# Design review: a minibinder for a Streptomyces DUF3558 protein

The starting design is a 68-residue, three-helix minibinder against a DUF3558 domain-containing protein from Streptomyces.

Target: MVSMLALAMGVSACGDAKSYAVPDRLCGVSVEPALLKPLLPAGEELKAEPRYVGDDEFPGSEGALRCMVTVDGKNALYVQEFSGQNSFDVLEHARKSFFDRNPQKIKGVANAVVADGKFLAVTPCGNGKKNHLLDIDMNMPVGEAGDLRDELERFATAYLPVGKKKMGCEQ

Starting design: MDYTPEEEEVIEQGQEILKEYFEKGISVKEFKRKLRKYRRKNKKTFRQSYPVRAELQSFIQSVKRALQ

Predicted structure:
């Protein structure tokens, strides 16, 4: 009996290696925990906190929504959104800026790429407004992140409409 | 990647500020002042253009590495 219970507890700790609850919100944006979970590292304590940065590093950042997810005090996932954006060719930008992460267009979102540990999309905000931008960065070794491209795409694709609504797009 | 003329001009302004720092040797204080003025002058472009914001961030990281 104890051995079977220890095995069950061991499988949970070994298979997931996450002693924290995977959240259903990131900085005020509702997320699906099952889609977020694969993107997060092993650890004991998760925090998701708004990140406020000065104009000196991130000009124009006053219109951004930024969420830093940390596990055990280490950056794990960074979600950044902007509204009012000029459009640009995301794949062309990605090939210049993070070519080493193997950026590729995705099927479900026009003007978006998924790469090893990075997602970037620029899509219409709607209602006569300019574009919404979603930028997700995983702090994970590139090889390991490369194994999670589908999971990142699924998370980001589900995130887009919720993030857009939070920013006032599609009104 | 095709930048607009406005975006190209803003990028060129930033590159000139880097040149002043690395080639002409202006002080860190003067460099930061020029960056602050540059960002304020071009705030609309920075707010609307992710590629230009990414370029500015690269400028800032270059200075941080040089100051270590």
């Amino acid at each position: 009996m104890v051995s079977m219970l220890a095995l069950a507890m061991g499988v949970s700790a070994c298979g997931d290696a996450k002693s924290y609850a995977v959240p259903d919100r990131l900085c005020g944006v509702s997320v699906e925990p099952a889609l977020l979970k694969p993107l997060l590292p092993a650890g004991e304590e998760l925090k998701a906190e708004p990140r406020y940065v000065g104009d000196d590093e991130f000009p124009g950042s006053e219109g951004a929504l930024r969420c830093m997810v940390t596990v055990d005090g280490k950056n794990a996932l960074y979600v950044q959104e902007f509204s009012g954006q000029n459009s640009f060719d995301v794949l062309e930008h990605a090939r210049k800026s993070f070519f080493d992460r193997n950026p590729q267009k995705i099927k479900g979102v026009a003007n978006a790429v998924v790469a090893d540990g990075k997602f970037l999309a620029v899509t219409p905000c709607g209602n006569g407004k300019k574009n919404h931008l979603l930028d997700i960065d995983m702090n994970m070794p590139v090889g390991e992140a490369g194994d999670l491209r589908d999971e990142l795409e699924r998370f980001a694709t589900a995130y887009l409409p919720v993030g857009k609504k939070k920013m006032g797009c599609e009104q | 990647m095709d930048y607009t003329p406005e975006e190209e001009e803003v990028i060129e302004q930033g590159q000139e500020i880097l040149k002043e720092y690395f080639e002409k040797g202006i002080s860190v204080k003067e460099f930061k002042r020029k960056l602050r003025k540059y960002r304020r002058k071009n705030k609309k472009t920075f707010r609307q253009s992710y590629p230009v914001r990414a370029e500015l961030q690269s400028f800032i990281q270059s200075v941080k590495r040089a100051l270590q």

Binder Y50 packs against target F88, H93, L120, L133 and D135, hydrogen-bonding to D135. Nearby, binder Q48 hydrogen-bonds to target N86 and K130, and binder R53 to target Q85. Helices 2 and 3 also meet the target's acidic D55–E62 loop, through salt bridges and packing on F58 and P59.

All structures and binding outcomes here are computed, and none has been measured. Substitutions always refer to the binder, and each candidate is compared with the working design, the best so far.

## 1. M1->N / A54->T

With the starting design as baseline, this pair leaves predicted affinity about level and is not kept. N-terminal methionine packs on target F88, E92 and H93, whereas asparagine only grazes E92. Position 54 stays marginal. A new hydrogen bond from binder E7 to target N86 may offset the lost packing.

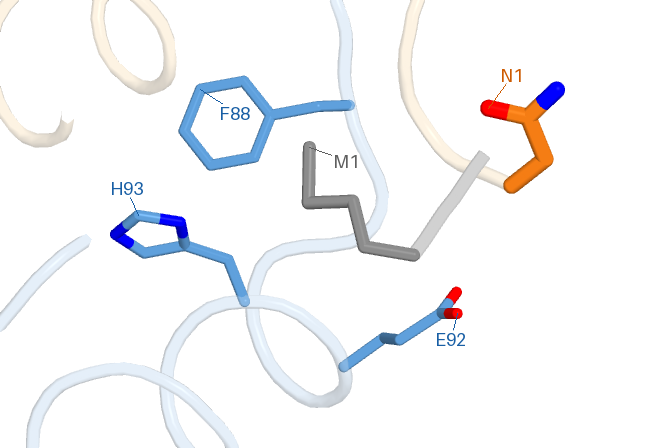
M1->N beside target F88, E92 and H93, with the old side chain gray, the new one orange and target residues blue. Throughout, dashed lines are the polar contacts of just the one model drawn; the discussion ignores those that don't recur across predictions.

## 2. D2->N / R53->M

The computed ranking places this candidate below the working design. Methionine preserves helix 3's packing on target F82 but cannot replace arginine's hydrogen bond to Q85. Binder L56 also leaves target P59, while position 2 remains peripheral. These losses may outweigh binder Y50's new contacts with target F82 and Q85.

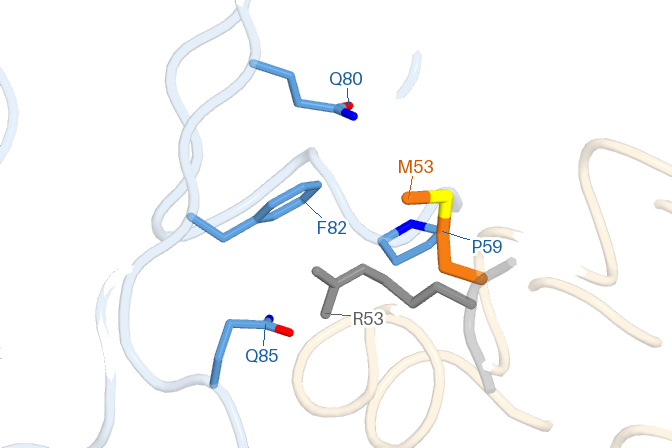
R53->M with target P59, Q80, F82 and Q85.

## 3. R39->E / L56->Y

In this variant, the binder's predicted hold is stronger, and it becomes the working design. Tyrosine in helix 3 covers target F58 as well as P59, where leucine reaches only P59. In helix 2, glutamate gives up arginine's bonds to target D55 and D56. The broader aromatic packing plausibly outweighs that loss, though neither substitution is isolated.

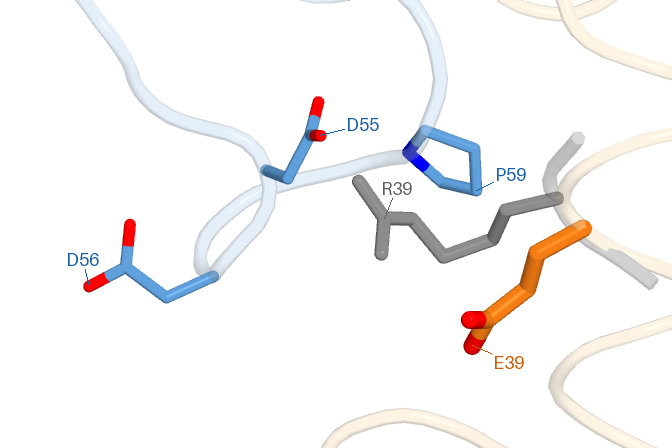
R39->E with target D55, D56 and P59.

## 4. F46->Y / Y50->M / Q57->N

I read this set as a large predicted loss for binding. The candidate finds no reliable placement on the target. Methionine lacks the ring and hydroxyl that fit Y50 into its partly hydrophobic site, making it the main suspect. However, the hydroxyl added at 46, beside target P59, or the shortening of 57 could contribute.

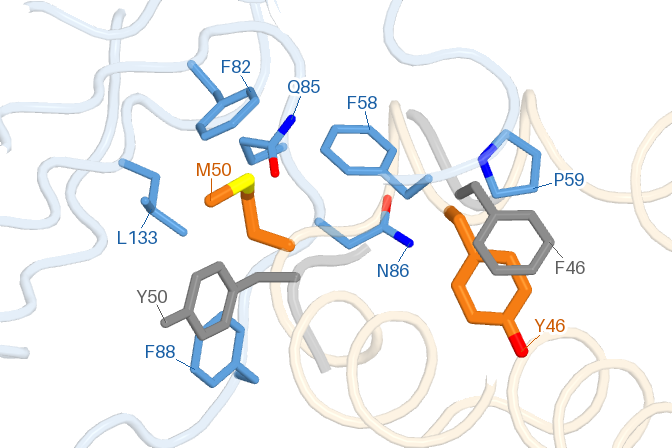
Y50->M and F46->Y laid onto the earlier design's pose, with target F58, P59, F82, Q85, N86, F88 and L133.

## 5. F46->M / R53->A / Y56->R

These substitutions are expected to weaken the complex greatly. No dependable binding arrangement emerges. Two rings that pack on the target's F58–P59 patch disappear, along with the arginine that reaches target F58, F82 and Q85. Retaining Y50 is evidently not enough in the model.

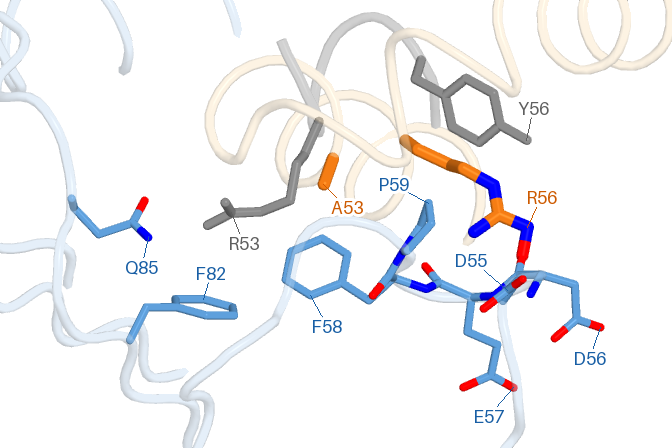
R53->A and Y56->R with target D55–P59, F82 and Q85.

## 6. R47->Y / Y56->H / Q57->N

If this set goes ahead, it is predicted roughly to match the working design, so it is not adopted. Tyrosine at 47 trades a salt bridge with target E62 for packing along G60–G63, F82 and S83, keeping the backbone hydrogen bond to Q85. The smaller histidine at 56 loses target F58, which binder N57 picks up. Gains and losses may cancel.

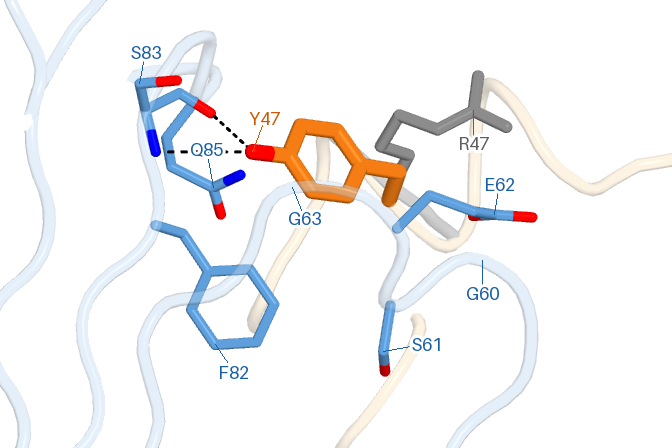
R47->Y with target G60–G63, F82, S83 and Q85.

## 7. S49->L / A54->P

Relative to the working design, this pair sharply lowers predicted affinity. The model cannot place the binder with confidence. S49, in the loop just before Y50, and A54 only brush the target. Leucine may crowd the turn, while proline removes a backbone hydrogen-bond donor and could distort helix 3.

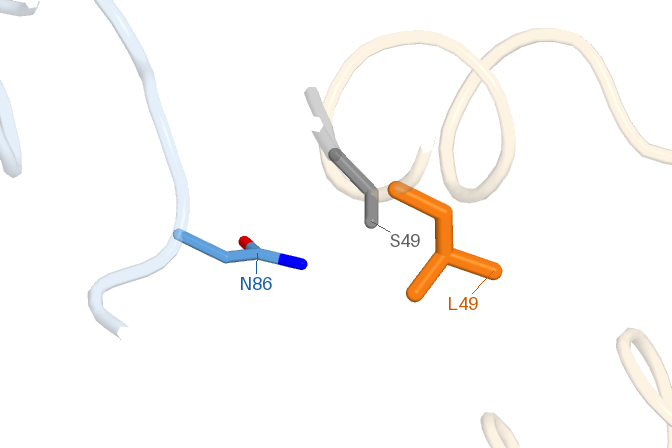
S49->L laid onto the earlier design's pose, near target N86.

## 8. Y3->N / E39->D / F46->L

Modelling puts this candidate below the working design. The smaller side chains at 39 and 46 both retreat from target P59, and position 3 loses its light touch on H93. The binder shifts, and its M1 stops packing on target E92. Reduced coverage of P59 is a plausible cause.

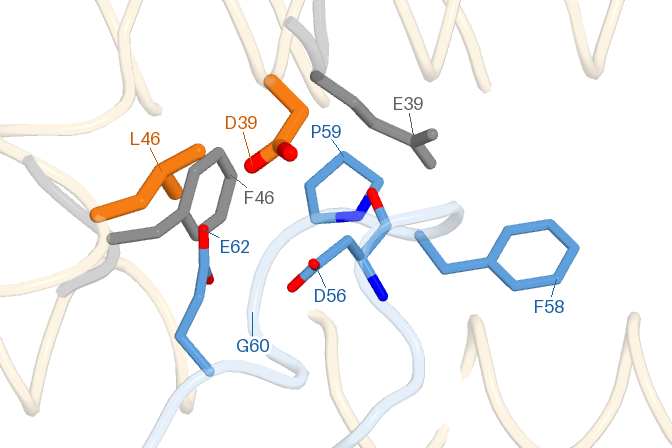
E39->D and F46->L with target D56, F58, P59, G60 and E62.

## 9. P51->Y / R53->K / Q57->I

Here the binder's predicted hold is much weaker. The local contacts do not explain the size of the drop: lysine retains arginine's partners, tyrosine adds target H93 to F88, and isoleucine packs on target F58. However, binder Y50 loses target L120 and M1 loses target E92. Replacing the rigid proline may disturb how neighboring Y50 sits.

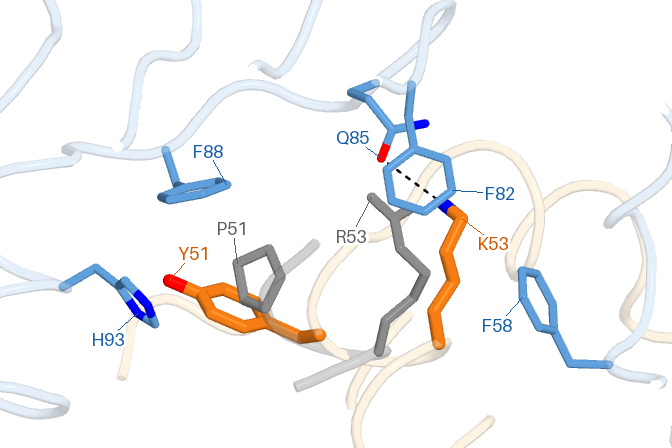
R53->K and P51->Y with target F58, F82, Q85, F88 and H93.

## 10. D2->N / T4->N / E39->R

As I see it, this is a predicted gain, and it becomes the working design. Restored R39 packs on target D56 as well as P59, and binder Y56 gains a hydrogen bond to the target D56 backbone. Neither asparagine makes a firm contact. Removing two negative charges and adding a positive one may suit this acidic surface, although the effects cannot be separated.

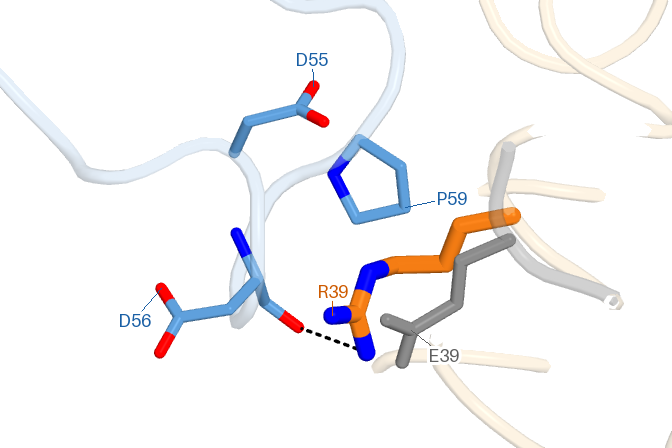
E39->R with target D55, D56 and P59.

## 11. P5->E / V28->L / F59->I

This set is expected to strengthen the complex and is carried forward. None of these positions, one per helix, consistently touches the target. Binder Y50 gains packing on target D135, while binder Y56 and K64 lose contact with target E57. An indirect effect on the helical bundle is possible, but the contacts leave the gain unexplained.

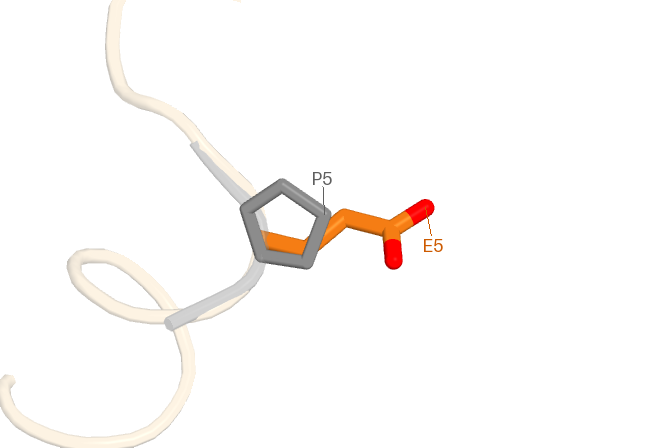
P5->E, with no target residue close enough to draw.

## 12. Y21->F / K41->N

With this pair, the working design is predicted to be about matched, and it stays. Both positions lie away from the target before and after, so losing a hydroxyl in helix 1 and a charge in helix 2 apparently matters little.

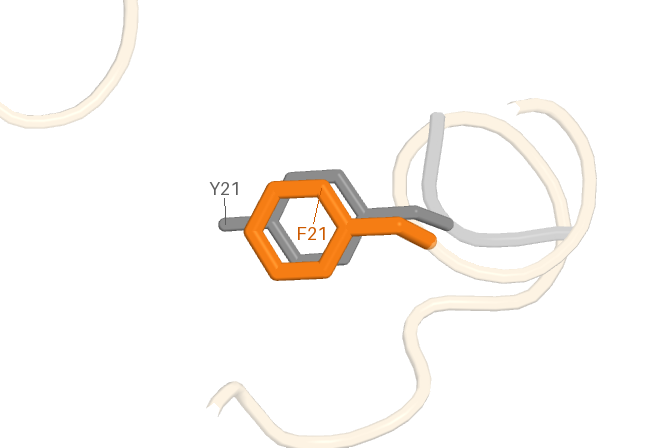
Y21->F, with no target residue close enough to draw.

## 13. Y3->H / R53->K / Y56->W

Against the working design, this set lowers predicted affinity. By now binder Y3 packs on target F88 and hydrogen-bonds to H93, and histidine exchanges both for packing on N86. Lysine and tryptophan retain their predecessors' contacts, but the binder shifts and its Y50 loses packing on target D135. The lost Y3 contacts or the altered seating could be responsible.

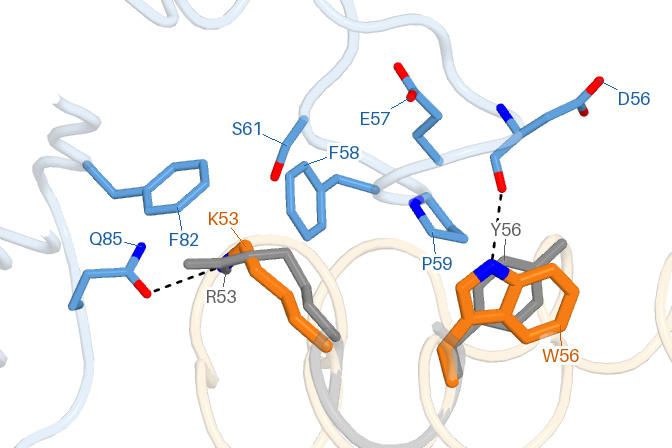
R53->K and Y56->W with target D56–P59, S61, F82 and Q85.

## 14. G14->L / K32->L / R47->E

The calculation places this candidate about level with the working design, which is retained. Both leucines are off the interface. Glutamate at 47 approaches the like-charged target E62, and binder R39 and Y56 lose contacts with target D56. Still, 47 gains packing on target G60 and keeps its backbone hydrogen bond to Q85, which may explain the tolerance.

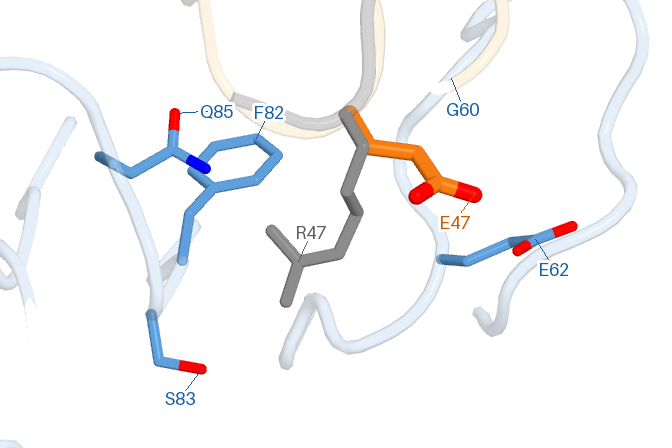
R47->E with target G60, E62, F82, S83 and Q85.

## 15. R47->A / Q57->M

This variant's predicted hold is essentially unchanged, and it is not kept. Even alanine at 47 packs on target G60 and preserves the bond to Q85, suggesting that the backbone matters most here. Methionine at 57 still packs on target F58, though the hydrogen bonds from binder 56 and 57 to the target backbone disappear.

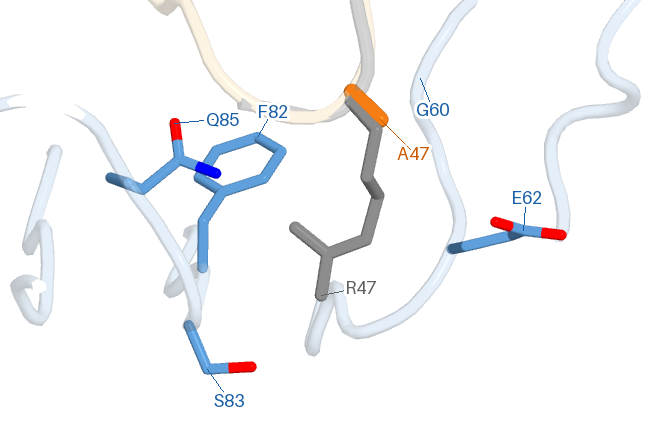
R47->A with target G60, E62, F82, S83 and Q85.

## 16. E7->M / R39->E

To my eye, this pair is a predicted loss. Methionine abandons E7's hydrogen bond and packing with target N86, and glutamate at 39 loses target D56, whose charge it shares. Binder Y3, Y56 and Q57 also lose hydrogen bonds. Since R39->E featured in the gain of candidate 3, the drop cannot be assigned to it alone.

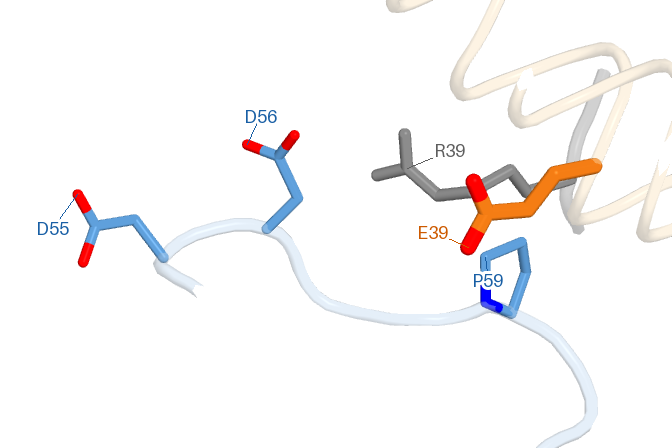
R39->E with target D55, D56 and P59.

## 17. K43->E / S49->E

This pair is expected to weaken the complex severely. No trustworthy bound arrangement is found. K43 lies near target D55, so reversing its charge may cause repulsion. Glutamate at 49, like leucine earlier, may be too large for the turn beside target Q85 and N86.

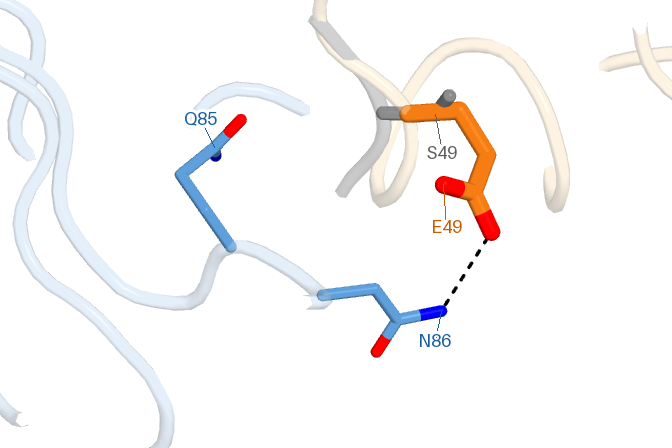
S49->E near target Q85 and N86.

## The resulting design

The best design is candidate 11, predicted to bind far better than the start and with a confidently modelled interface. It carries D2->N / T4->N / P5->E / V28->L / L56->Y / F59->I, with arginine restored at 39.

Final design: MNYNEEEEEVIEQGQEILKEYFEKGISLKEFKRKLRKYRRKNKKTFRQSYPVRAEYQSIIQSVKRALQ

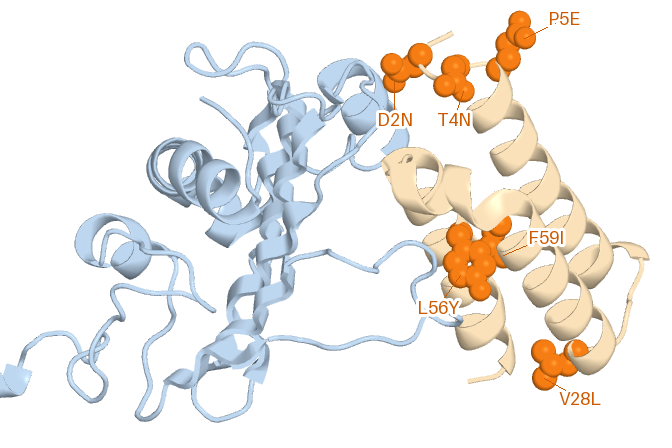
The whole final complex, with the target pale blue, the binder pale orange and side chains that differ from the start as orange spheres.

## What this target wants

Substitutions always come in groups here, so individual preferences are inferred. The predictions favor a central tyrosine at binder 50, packed among target F88, H93, L120 and L133 and hydrogen-bonded to D135. Around it, they favor Q48 bonding to target N86 and K130, P51 on target F88, and R53 spanning target F82 and Q85.

The target's F58–P59 patch appears to suit rings at binder 46 and 56, supported by R39 and Q57. On the other flank, the favored design has Y3 against target F88 and H93, E7 bonded to target N86, and N2 beside target D89 and E92. Position 47 contributes a backbone hydrogen bond and accepts varied side chains.

The predictions argue against enlarging S49, replacing F46, Y50, P51 or R53, placing proline inside helix 3, and adding negative charge at 43.